User: A loop glutamate on my target, a DNA-binding Lrp family transcriptional regulator, is ringed by CDR-H3 side chains in a model of an antibody Fv bound to it. What makes a better binder here?

Target: MKPIFVQLQCEPGKTYDVADAIYKTELVSELYSTSGEYDLLLKVYLPQEEDIGKFINQNIVNIPGIVRSLTTLTFTAF

Starting Fv: VH: QITLKESGPTLVKPTQTLTLTCTVSGFSVAYHNIHWIRQPPGKALEWLGVIYFDGDKYYNAAFMSRLTITKDNSKNQVVLTMNNMDPVDTATYYCARERPPFKPIAYWGQGTLVTVSS VL: DIQMTQSPSSLSASVGDRVTITCKASQDISDKLAWYQQKPGKAPKLLIYDASTRHTGVPDRFSGSGYGTDFTFTISSLQPEDIATYFCQQYYSLPWTFGQGTKLEIK

Backbone model:
Amino acid sequence: MKPIFVQLQCEPGKTYDVADAIYKTELVSELYSTSGEYDLLLKVYLPQEEDIGKFINQNIVNIPGIVRSLTTLTFTAF
Amino acid sequence: QITLKESGPTLVKPTQTLTLTCTVSGFSVAYHNIHWIRQPPGKALEWLGVIYFDGDKYYNAAFMSRLTITKDNSKNQVVLTMNNMDPVDTATYYCARERPPFKPIAYWGQGTLVTVSS
Amino acid sequence: DIQMTQSPSSLSASVGDRVTITCKASQDISDKLAWYQQKPGKAPKLLIYDASTRHTGVPDRFSGSGYGTDFTFTISSLQPEDIATYFCQQYYSLPWTFGQGTKLEIK
């Protein structure tokens, strides 16, 4: 069972508000603040048949304060 | 708003099969892992097994020969079946949801006491 | 299977006291340890997960610490409503295993 990773860039001053909203969805297994171009890193497990783009748009990207997102698929766990 | 509720018989005779249904509300079992855990009177909690959001199942080896967990995503239900019940299986049975997947249990059903006796 | 050993099995303390309960895992479980409160006739209630993270709505008098095999749960100032049995649980690997519990009573 492999996760996907989602990085979020947040509006200035909104990172903790976005993190709190993500936390409250209870759909995201791990949530971290990060340095660099993005502000948050999410680890998400989805059913194999799930439309990943639809899930992200409906549950994540619609949260106020998100500027952009980057979704990384995974293939092999070592 | 998130609820889990166990339903099924509360009295079972030795050798009979126990079937318990967990009905959930406020979330979908298609995105969450559901566990079955029991507690014999006055004793520690015992983990029975889990059905993952993708349908994969894992059972405690001590119960694996007589335990089956299934689910129906459309009904938002998870079912525990336990064959060949014995008086030592008398316990409160809980279904429970992980907080997000692969974190510990945050939501428990109210539990149902199942008594196994003649 | 990973065995969880709690200490003490029972504890009596006064309101306002600092209460400490320990849990030892039979092998390294990283920070994958949770603490639960259970009152008679009720389902367990999650207090602490990832060894030290307080679950939503849990009063800050409850805290946890530890990593690897040795873990500590603390109530900084015991309140009357804290009468319960407290359990640790590992979720590092299946089967998930629970400590035997610590029954906490008020003097």

Expert: That glutamate is target E26, which forms a salt bridge with VH R97 and a hydrogen bond with VH Y107. Target M1, Y45, L46 and P47 offer a largely hydrophobic patch. Numbering runs sequentially along each chain. All structures and binding outcomes here come from computation, not measurement. Each step is compared with the parent sequence, the highest-ranking design up to that point.

User: What does VH K103->H do?

Expert: It ranks far higher and becomes the parent sequence. In CDR-H3, lysine only grazes target S29, whereas histidine hydrogen-bonds to the backbone of that strand residue. The compact ring probably holds a polar nitrogen at a suitable distance, outweighing a lost contact between VH D54 and target M1.

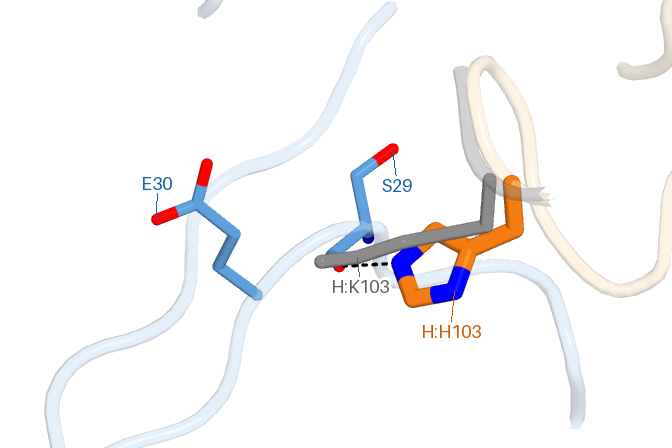
VH K103->H beside target S29 and E30, with the old side chain gray, the new one orange and target residues blue. In every panel, a dashed line is a polar contact in that particular model; the text goes by what most predictions agree on, which may be fewer bonds.

User: How about VH P100->A, in the same loop?

Expert: The rank is about the same, so proline stays. It rests against target E26, V28 and S29, while alanine keeps only E26. VH P101 gains contact with target L27, which may compensate.

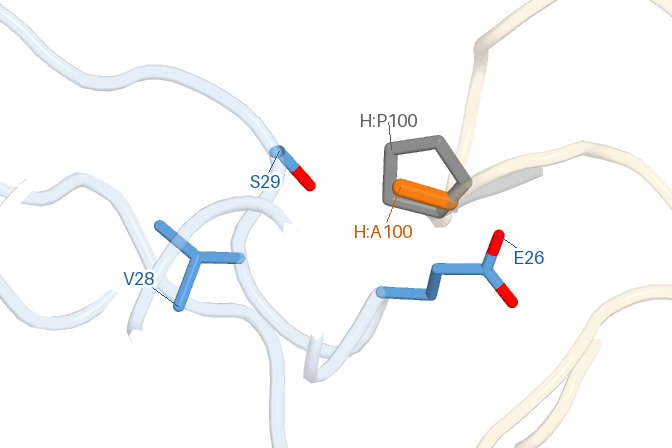
VH P100->A with target E26, V28 and S29.

User: And VH F53->L in CDR-H2?

Expert: This mutation is predicted to stabilize the complex greatly, and it joins VH H103 in the parent sequence. Both side chains lie against target M1, Y45, L46 and P47, and VH D54 regains its contact with M1. The smaller, branched leucine may fit this hydrophobic patch more comfortably, though such similar contacts hardly explain the size of the gain.

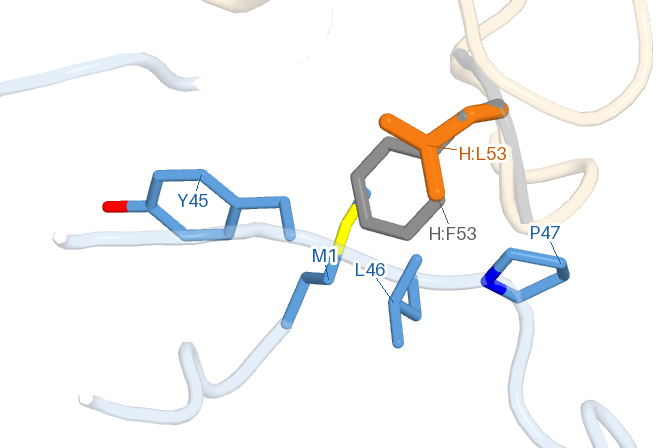
VH F53->L with target M1, Y45, L46 and P47.

User: What happens with VH Y31->S in CDR-H1?

Expert: It ranks lower. Tyrosine spans target L27, L46, P47, E50 and F55 and hydrogen-bonds to E50, while serine merely skims L27, P47 and F55. VH Y52 and L53 lose contacts too. New hydrogen bonds from VH H32 to the target E26 backbone and from VL T56 to target Y23 apparently cannot make up for the missing ring.

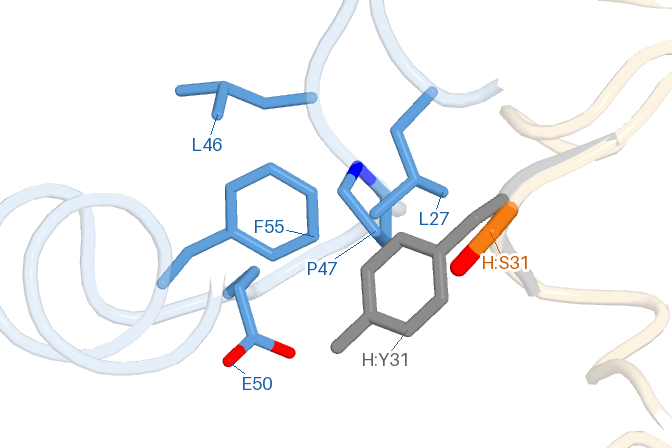
VH Y31->S with target L27, L46, P47, E50 and F55.

User: What about VH R99->M in CDR-H3?

Expert: This step is predicted to destabilize the complex. Arginine lies along target Y23, in a helix, and E26; methionine leaves the tyrosine and scarcely reaches the glutamate. Losing both that packing and a positive charge near an acidic residue is the likely cost.

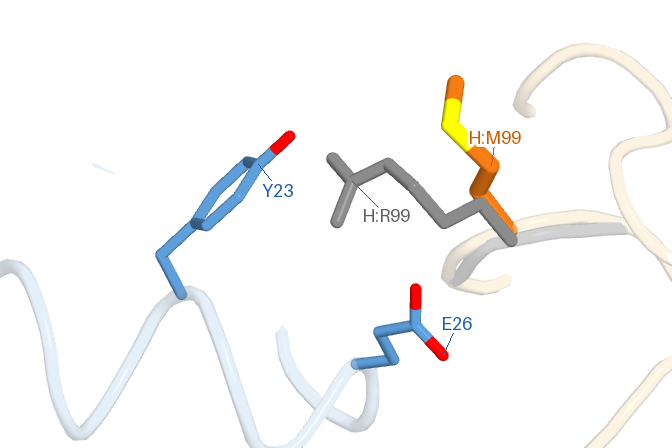
VH R99->M with target Y23 and E26.

User: How does VL Y49->W fare?

Expert: It ranks about level with the parent sequence and is not kept. This framework position has only marginal contact with target Y23, and the larger ring adds nothing to it.

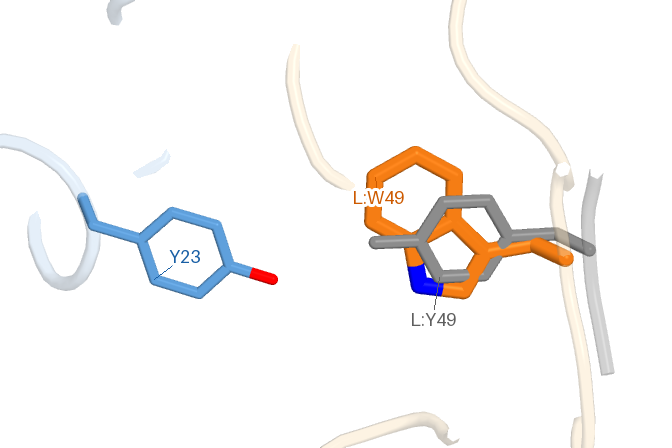
VL Y49->W with target Y23.

User: And VH Y31->K?

Expert: Lysine ranks lower. It still meets target L27 and F55 but gives up L46, P47 and the hydrogen bond to E50, and no salt bridge takes its place. VH L53 also loses target P47, though VH P101 gains target L27. Together with serine, this suggests that the surface suits a broad ring with a polar tip.

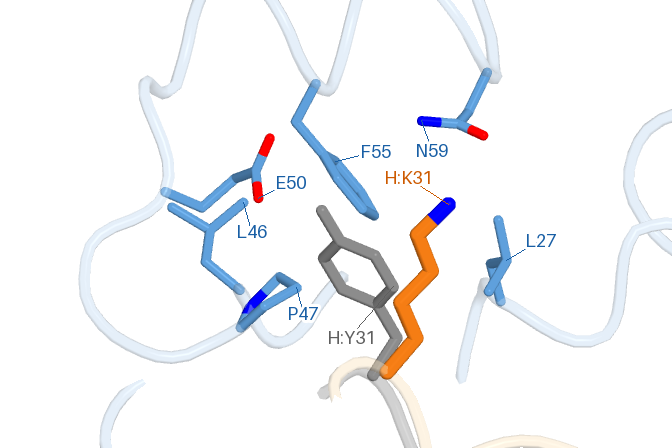
VH Y31->K with target L27, L46, P47, E50, F55 and N59.

User: What comes of VH F102->S in CDR-H3?

Expert: It is predicted to destabilize the complex severely. Phenylalanine covers target M1 and Y45, whereas serine holds no lasting contact. The backbone hydrogen bond from VH P101 to target S29 disappears, and VH Y52 and L53 lose target M1 and P47, respectively. VH H32 gains contact with target E26, and VH R99 bonds to E26 and Y23, but these seem poor substitutes for a buried aromatic ring.

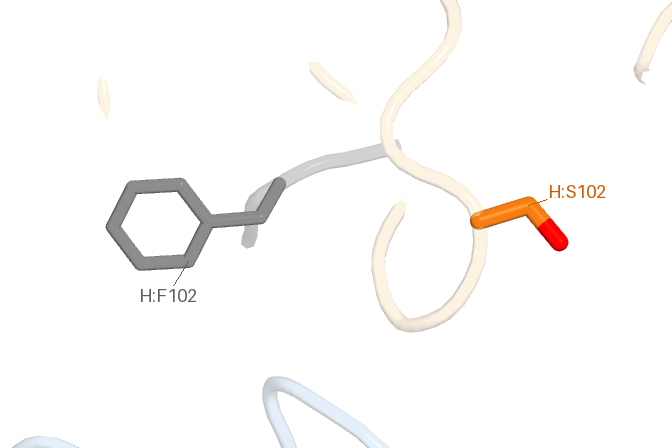
VH F102->S, with the old binder laid onto the new pose and no target residue near enough to draw.

User: Next door, what does VH P101->M do?

Expert: The variant ranks far lower. The backbone hydrogen bond to target S29 survives, and methionine reaches target M1 and Y45, but VH F102 loses M1. Methionine may compete with its neighbor for that patch, and removing proline may also loosen the loop.

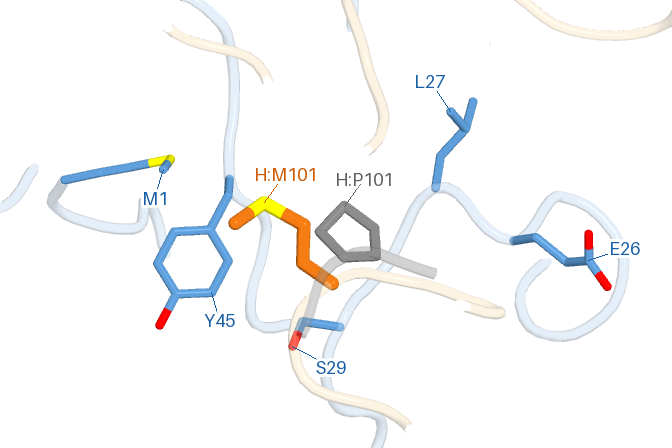
VH P101->M with target M1, E26, L27, S29 and Y45.

User: How about VH F102->T?

Expert: Threonine ranks far lower. The contacts with target M1 and Y45 give way to a faint touch on target Y23. VH R99 gains a salt bridge to target E26, yet a small polar side chain again appears unable to replace the ring.

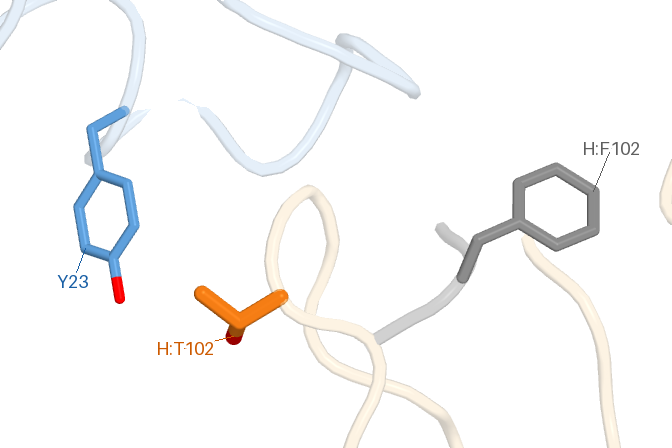
VH F102->T with target Y23, the old binder laid onto the new pose.

User: And VH Y52->M in CDR-H2?

Expert: Predicted stability is essentially unchanged, and tyrosine stays. It sits against target M1, which methionine only brushes, so this particular contact seems to contribute little.

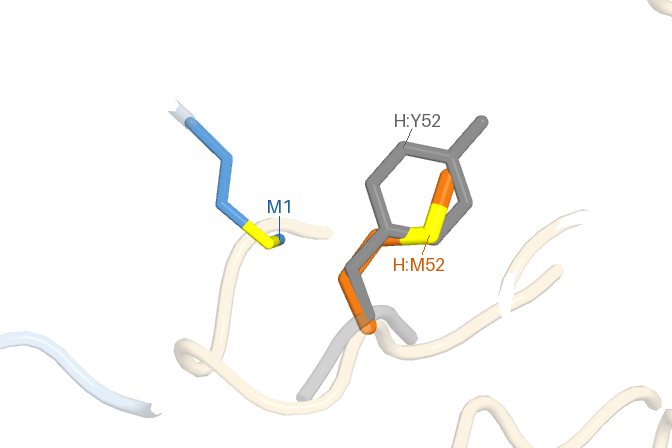
VH Y52->M with target M1.

User: What does VH H32->F do in CDR-H1?

Expert: The rank hardly moves, so the mutation is not carried forward. Phenylalanine settles against target E26 and L27, which histidine only just reaches. The added packing may be offset by placing a nonpolar ring beside a charged group.

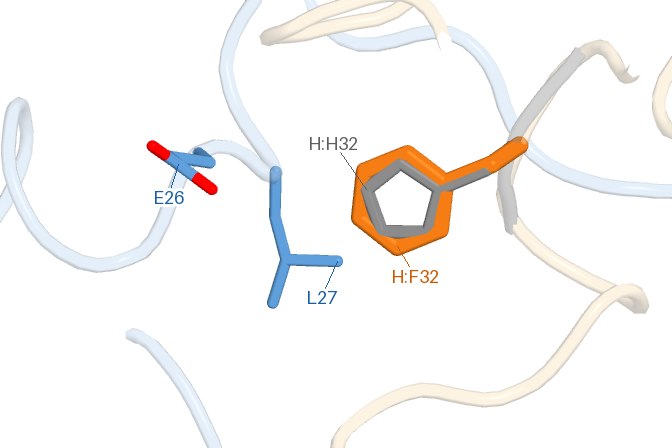
VH H32->F with target E26 and L27.

User: What about VH R99->Y?

Expert: A large destabilization of the complex is predicted. Tyrosine contacts target Y23 and E26 just as arginine does, so the contacts alone do not explain it. Both tyrosine and methionine remove the positive charge near E26, which suggests that the charge matters.

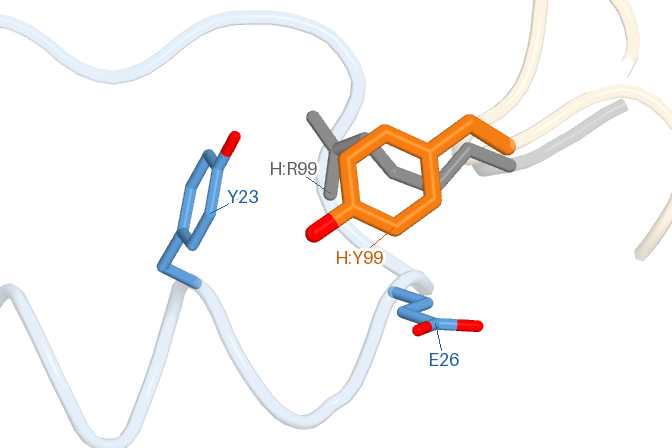
VH R99->Y with target Y23 and E26.

User: How does VH A30->S compare?

Expert: It ranks about the same, and alanine remains. Either residue at this CDR-H1 position makes only glancing contact with target P47, and the added hydroxyl finds no partner on the target.

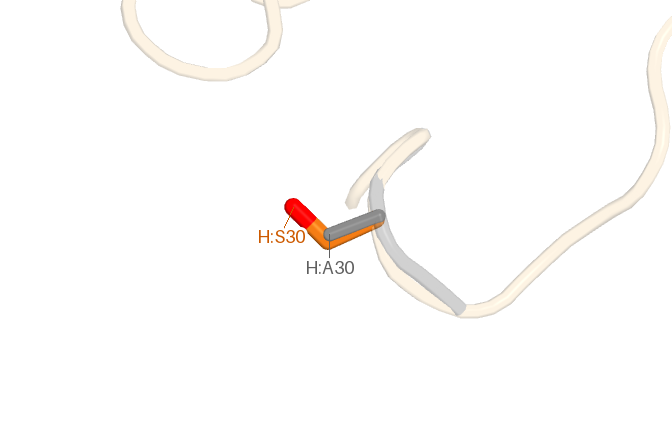
VH A30->S, with no target residue near enough to draw.

User: And VH F102->I?

Expert: This step ranks far lower. Isoleucine loses target M1 and Y45 and just grazes target Y23. Taken with serine and threonine, it implies that hydrophobicity alone is insufficient, and that the patch favors the reach and flat face of phenylalanine.

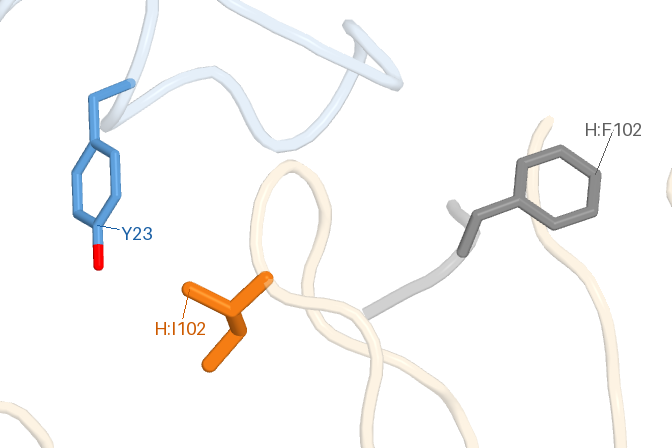
VH F102->I with target Y23, the old binder laid onto the new pose.

User: What happens with VH H103->F?

Expert: It is predicted to destabilize the complex. Phenylalanine keeps a ring but cannot make histidine's hydrogen bond to the target S29 backbone, and a new bond from VL T56 to target Y23 does not restore the rank. Lysine also lacks the S29 bond, which points to it as histidine's advantage.

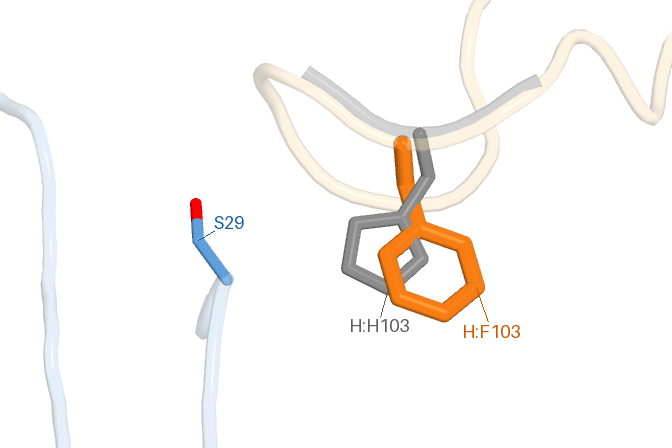
VH H103->F with target S29.

User: How about VL T56->I in CDR-L2?

Expert: There is no real change in rank, and the parent sequence stands. Threonine's slight contact with target Y23 vanishes with isoleucine, consistent with a position at the rim of the interface.

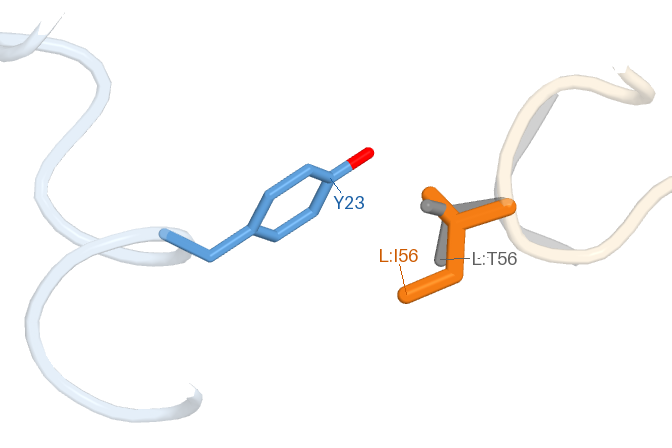
VL T56->I with target Y23.

User: What does VH R97->P do?

Expert: It ranks far lower. Arginine supplies the salt bridge to target E26, while the proline variant cannot be placed reliably on the target, so its contacts are unknown. Proline removes the charge and may also distort the base of CDR-H3; this step cannot separate the two effects.

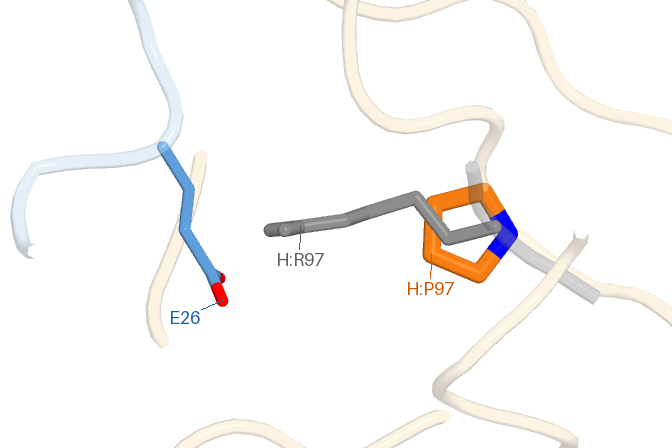
VH R97->P with target E26, the variant laid onto the parent sequence's pose.

User: Which design ranks highest overall?

Expert: The Fv carrying VH K103->H and VH F53->L ranks far higher than the start, and its interface is predicted with confidence.

Its sequence is: VH: QITLKESGPTLVKPTQTLTLTCTVSGFSVAYHNIHWIRQPPGKALEWLGVIYLDGDKYYNAAFMSRLTITKDNSKNQVVLTMNNMDPVDTATYYCARERPPFHPIAYWGQGTLVTVSS VL: DIQMTQSPSSLSASVGDRVTITCKASQDISDKLAWYQQKPGKAPKLLIYDASTRHTGVPDRFSGSGYGTDFTFTISSLQPEDIATYFCQQYYSLPWTFGQGTKLEIK

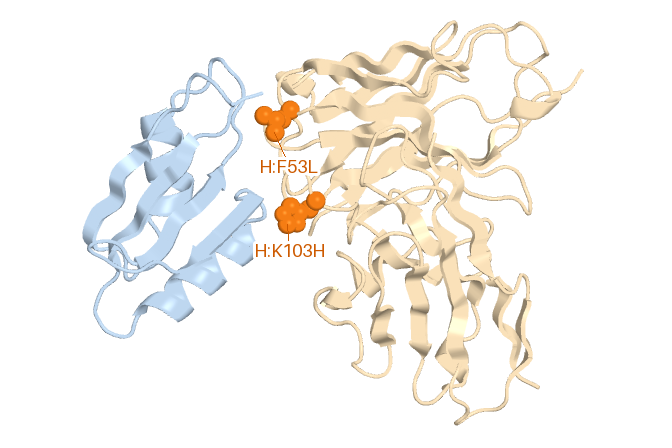
The whole final complex, with the target pale blue, the binder pale orange and the side chains from VH F53->L and VH K103->H as orange spheres.

User: So what does this target want from a binder?

Expert: The predictions favor an interface carried by VH. On the hydrophobic side, they favor phenylalanine at VH 102 over target M1 and Y45, leucine at VH 53 against M1 and Y45 through P47, and tyrosine at VH 31 spanning target L27 to F55 while bonding to E50. Around target E26, they favor arginines at VH 97 and 99, alongside VH Y107, which no step varies. At target S29, they favor histidine at VH 103 for its hydrogen bond and proline at VH 101, which bonds through its backbone and appears to leave room for VH F102.

The mutations at VH 30, 32, 52 and 100 and at VL 49 and 56 make little predicted difference. The changes to avoid are trading the rings at VH 31 or 102 for small or aliphatic side chains, removing either arginine near target E26, and putting a long side chain at VH 101.